# Side-chain substitutions in a minibinder against a bacterial DUF7768 domain-containing protein

The target is a bacterial DUF7768 domain-containing protein.

Target sequence: MIVYIAAPYSRGDVAQNVHNVIKVANAIIERGHTPYIPHLTHFWHLITPKPYEFWLDYDLKFLPKCDCLLRTLGASSGGDVEVEGARKLGIPVYYKIKDIPG

Starting minibinder: LSKEEWKEVFRPQFVPGFRRLRAERDPGKRKRLIARNVDTYDEAAREVGSADAFGVMQAAAREAGALKDFKDVSRAVALS

Predicted complex (target, then binder):
Amino acid sequence: MIVYIAAPYSRGDVAQNVHNVIKVANAIIERGHTPYIPHLTHFWHLITPKPYEFWLDYDLKFLPKCDCLLRTLGASSGGDVEVEGARKLGIPVYYKIKDIPG
Amino acid sequence: LSKEEWKEVFRPQFVPGFRRLRAERDPGKRKRLIARNVDTYDEAAREVGSADAFGVMQAAAREAGALKDFKDVSRAVALS
């Protein structure tokens, strides 16, 4: 399955958050799925910064292309928007990698 | 029990766990406290389902002032 990782980055711990999401992404690959990692836009942001709303809207354009959403990082306004978007699209939301079908 | 009644059952179980985790600086002790919070999540998820258990855990972490620590616990849930 193509798995959207729902975890917006925060300013204070951005490098650690990206590092931790990449570990989750690798665990998804090891289960035979394909992760979408919206947090990689962090490196784009360092070169050409954009408002937070821009990155959220950008990543939400990819959500309909995914088969499911994995919610792994804590509540931020971005994570809640992605979960609500998945609900409206009928995209299943998982909280554990092992619960993803396949 | 209703969703709201289960929420009130599980919030007192999560809040002290997050307060303790927020106060802990030792990585090894933090890892054990994270694992205990994951166990509480699993118990809650069996009773109310994964989405509702996640919401209760998040609300408890917010109450405990531990939203940074919630990120560590939610990641551990995903990997468990």

All structures here are computed, as is every judgement that a substitution strengthens, weakens or maintains binding; none is measured.

## 1. Q58R/S74R

With Q58R/S74R, the binder is far less likely to bind, by the model. Originally, its Q58 (helix 3) hydrogen-bonds to target R71 and touches A75, while its S74 (helix 4) hydrogen-bonds to the backbone of target T72. The variant cannot be placed reliably. Added bulk or positive charge near target R71 could be responsible, but the two substitutions cannot be separated.

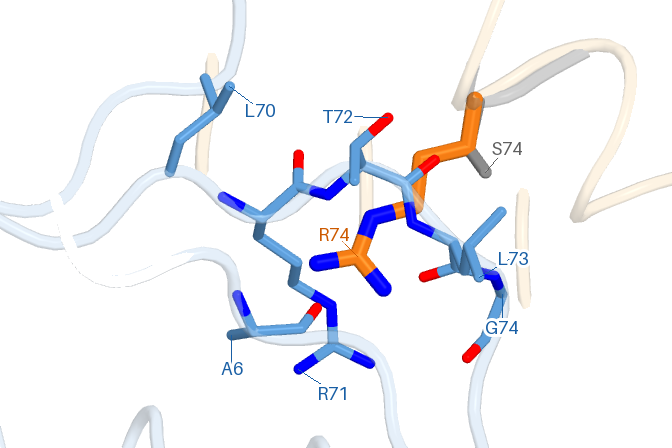
S74R near target R71, T72, L73 and G74, overlaid on the earlier pose, with the old side chain gray, the new one orange and target residues blue. Here and below, any dashes link polar atoms that lie close in one sampled model; the discussion ignores those that don't recur across predictions.

## 2. K68R/A78G

The pair K68R/A78G is expected to reduce affinity sharply. In binder helix 4, K68 has no lasting target contact, whereas A78 forms a backbone-to-backbone hydrogen bond with target I97. No dependable binding mode emerges for the variant. Glycine can make the same bond, but its flexibility may loosen the helix; an effect of R68 cannot be excluded.

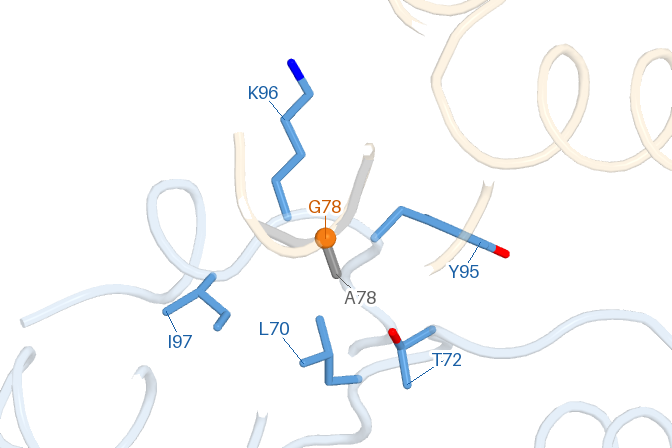
A78G near target Y95, K96 and I97, overlaid on the earlier pose.

## 3. V77I

V77I leaves the modelled interaction essentially unchanged. Both valine and isoleucine at this helix 4 position rest against target K96, so the extra methylene apparently adds little. The starting sequence remains the working design.

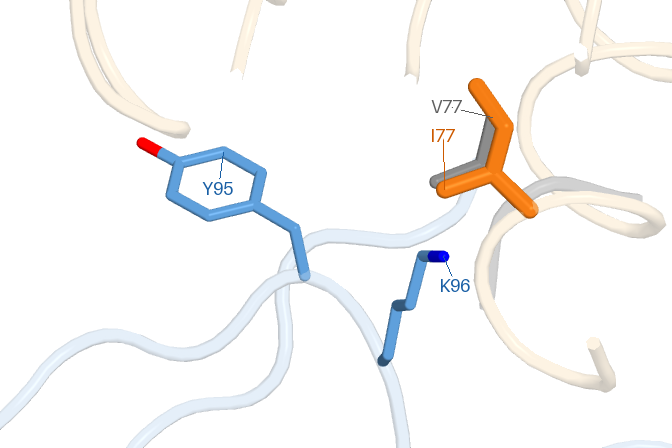
V77I beside target Y95 and K96.

## 4. S80A

S80A makes the modelled interaction much weaker. The binder's terminal serine hydrogen-bonds to target K96, and with alanine the binder's position becomes uncertain. Because only a hydroxyl is removed, that polar contact probably matters.

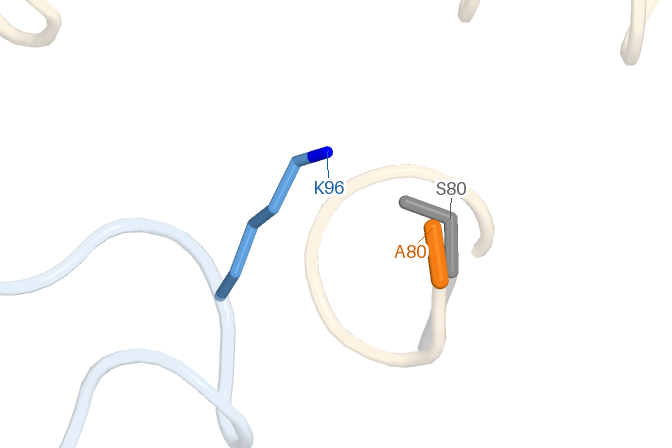
S80A beside target K96.

## 5. S80W

After S80W, the model finds the binder much less likely to bind. A large indole replaces the serine that bonds to target K96, and no convincing complex results. Alanine and tryptophan differ greatly in size but both lack the hydroxyl, which suggests that its loss is the shared problem.

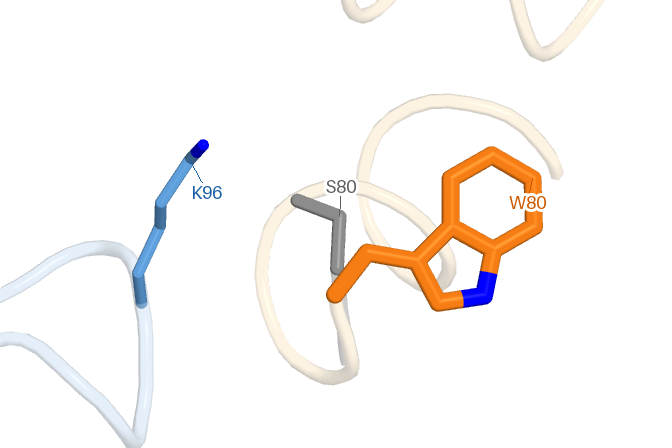
S80W beside target K96.

## 6. S74H

S74H is expected to reduce affinity greatly. The binder's serine lies close enough to hydrogen-bond with the backbone of target T72, whereas the histidine variant has no well-defined placement. Imidazole can also form hydrogen bonds, but it probably needs more room than this loop allows.

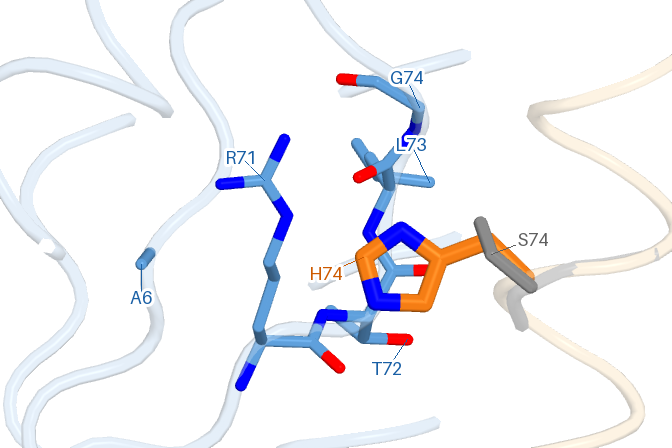
S74H near target T72, L73 and G74, overlaid on the earlier pose.

## 7. F54H

The modelled interaction weakens markedly with F54H. Binder F54, in helix 3, lies against target R71 and Y95, partners well suited to an aromatic face. With histidine, the model cannot settle on a complex. The smaller, more polar ring plausibly covers this patch too poorly.

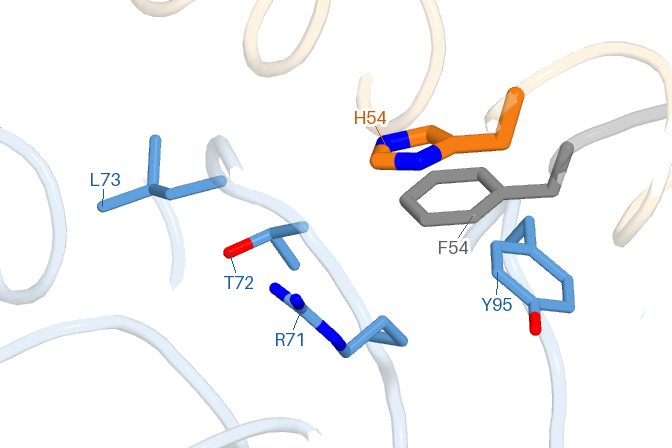
F54H beside target R71 and Y95.

## 8. R62E

R62E is expected to enhance affinity, and the variant becomes the working design. Binder R62, in helix 3, only grazes target A75, and the glutamate has no persistent target contact. The differences appear in binder helix 4: F70 now touches target A75, K71 and R75 meet target L73, and R75 leaves target N20 and V24. The benefit therefore seems indirect, perhaps arising from altered charge balance or a shift in how the helices sit.

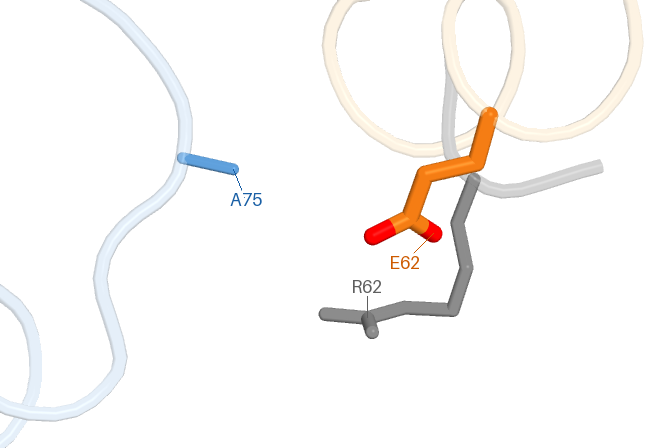
R62E near target A75.

## 9. K71R

With K71R, the modelled interaction gets weaker. Binder K71, in helix 4, hydrogen-bonds to target N17 and leans on L73; arginine keeps only the L73 contact. Elsewhere, binder R75 gains a hydrogen bond to target N20, while binder F70 loses target A75. These losses may together outweigh the gain in this design, and lysine stays.

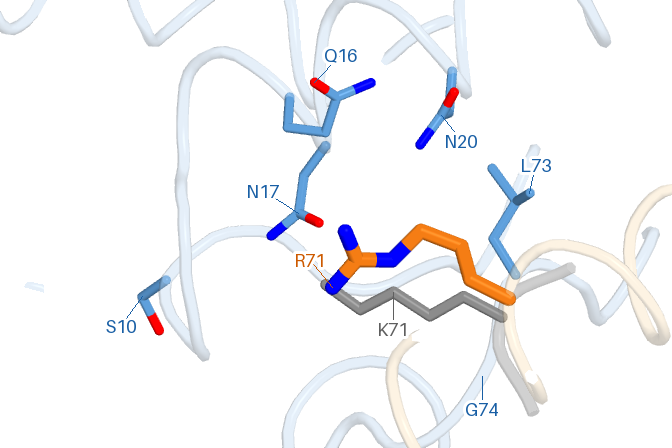
K71R near target N17, N20 and L73.

## 10. Y41E/A78Q

Y41E/A78Q leaves the binder far less likely to bind, by the model. Its Y41, in helix 2, only brushes target Y95 and K96, while its A78 holds the backbone bond to target I97. The variant's docking is unresolved. Glutamine might crowd the close backbone approach, or losing the tyrosine might disturb the binder's fold, and this step cannot distinguish the two.

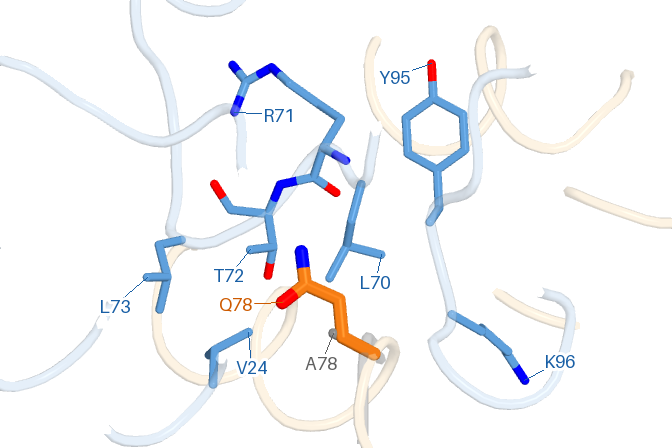
A78Q near target T72, Y95 and K96, overlaid on the earlier pose.

## 11. V77I

Made on the design carrying E62, V77I has no appreciable effect on expected affinity. Isoleucine again takes over valine's contact with target K96 without finding another partner. Either branched hydrophobic side chain seems adequate, and valine is retained.

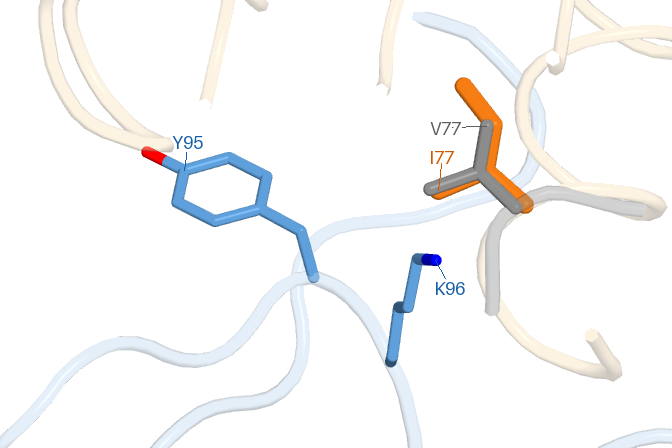
V77I beside target Y95 and K96.

## 12. S74L

S74L makes the modelled interaction far weaker. In the working design, binder S74 hydrogen-bonds to target T72 through its own backbone, and also to the backbone of target L73 and G74. Leucine yields no trustworthy arrangement of the two proteins. Together with the histidine result, this suggests that the loop needs a small polar partner.

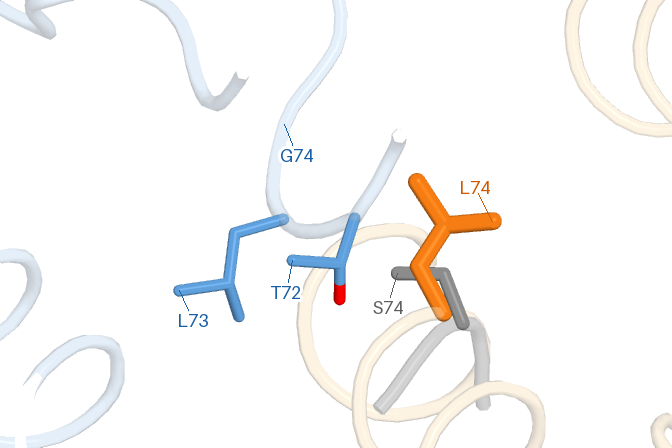
S74L beside target T72, L73 and G74.

## 13. F54W

F54W is expected to enhance affinity substantially and is carried forward. Tryptophan meets the same target residues as phenylalanine, R71 and Y95, although binder F70 loses its contact with target A75. The broader ring probably covers the arginine and tyrosine more fully. That reading also fits histidine, since predicted binding rises with ring size across the three residues.

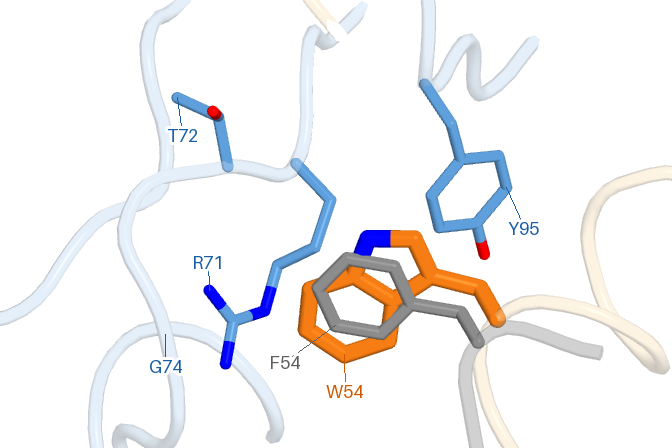
F54W beside target R71 and Y95.

## 14. A51Y/L79F

With A51Y/L79F, the binder is more likely to bind, by the model, and both substitutions enter the working design. In binder helix 3, A51 touches target Y95, whereas Y51 reaches V83, E84 and R87 on a target helix and hydrogen-bonds to E84. In binder helix 4, L79 scarcely reaches target A27 and I97, whereas F79 settles against both and against V24.

Binder F70 also regains target A75 and binder V77 adds target Y95, while binder Y41 loses target K96. Tyrosine suits a partly charged surface and phenylalanine a nonpolar one, but neither can be credited alone.

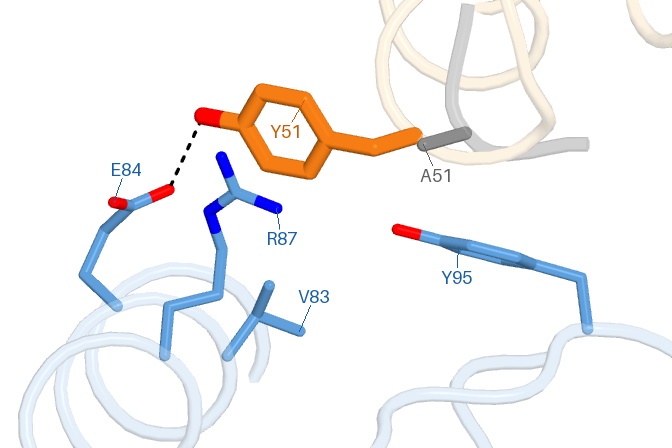
A51Y beside target V83, E84, R87 and Y95.

## 15. K71V/S80Y

A large drop in expected affinity follows K71V/S80Y. Binder V71 keeps the contact with target L73 but lacks lysine's hydrogen bond to N17. Binder Y80 merely skims target K96 and K98, without serine's bond to K96. A new backbone bond between binder A78 and target Y95 evidently does not compensate. The earlier results at position 80 make the tyrosine a suspect, though valine may contribute.

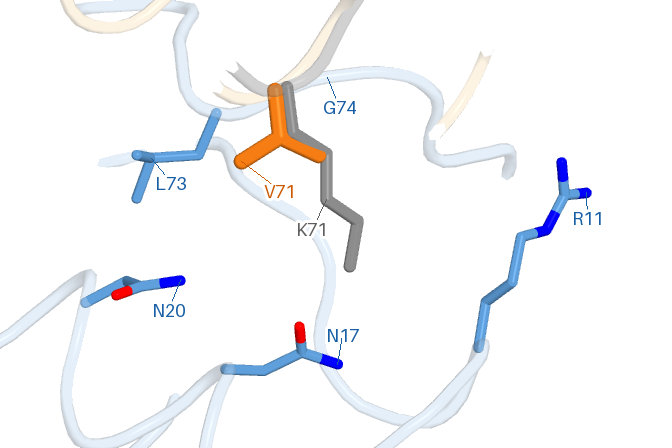
K71V near target N17 and L73.

## 16. K71R

On the current working design, K71R leaves the modelled interaction about as strong as before. As in step 9, arginine retains target L73 and gives up the hydrogen bond to N17, but here no other contacts change. That bond thus appears dispensable in this setting, perhaps because the added aromatic residues steady the interface. Lysine is kept.

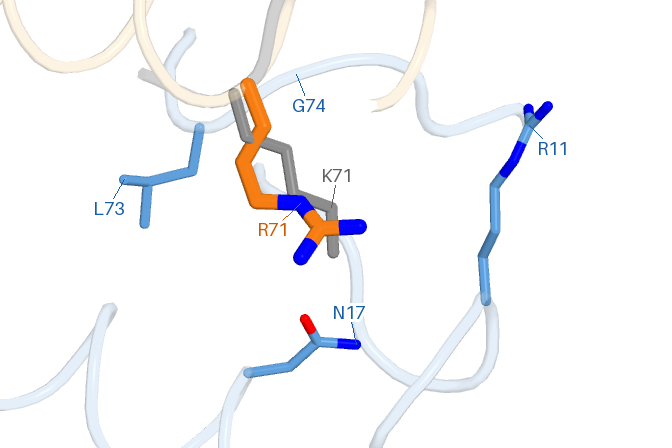
K71R near target N17 and L73.

## 17. F79H

F79H is expected to reduce affinity severely. Binder F79 sits against target V24, A27 and I97, and the histidine variant has no reliable bound position. These aliphatic side chains offer imidazole no hydrogen-bonding partner, so burying it is probably costly. This supports a hydrophobic residue here, without showing how much L79F contributed in step 14.

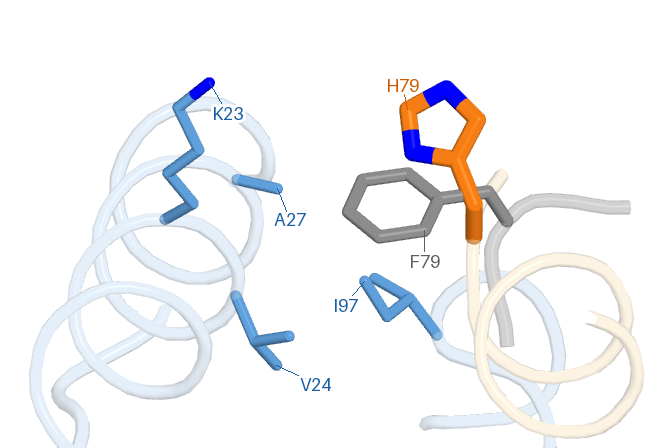
F79H near target V24, A27 and I97, overlaid on the earlier pose.

## The final design and what the target favors

The best design is that of step 14, carrying A51Y/F54W/R62E/L79F. By the model, it is far more likely to bind than the starting sequence, and its interface is predicted with confidence.

Final sequence: LSKEEWKEVFRPQFVPGFRRLRAERDPGKRKRLIARNVDTYDEAAREVGSYDAWGVMQAAAEEAGALKDFKDVSRAVAFS

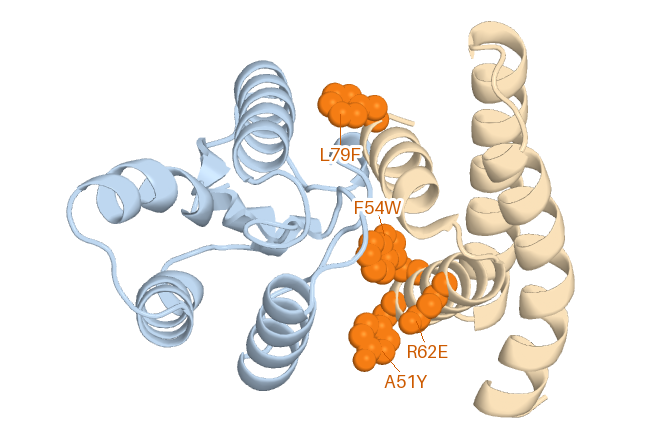
The whole final complex, with the target pale blue, the binder pale orange and side chains that differ from the start as orange spheres.

The predictions favor an interface carried by binder helices 3 and 4. Position 54 does best with a large aromatic ring against target R71 and Y95, and position 79 with a hydrophobic side chain against target V24, A27 and I97. Tyrosine at 51, tested only alongside F79, adds surface contact and a hydrogen bond to target E84. Glutamate is preferred to arginine at 62, apparently for indirect reasons.

Serine is favored at binder position 74, against the target's T72–G74 loop, and at 80, bonding to target K96. Binder D42 forms a salt bridge with that same lysine, and A78 bonds to the backbone of target I97, although neither was varied alone. Position 77 accepts valine or isoleucine, while lysine is the safer choice at 71, where arginine is tolerated only in the later design.

The predictions argue against histidine at 54 or 79, bulky residues at 74, and replacing the terminal serine. They also suggest caution at 78, where both substitutions came in pairs that greatly weakened the modelled interaction.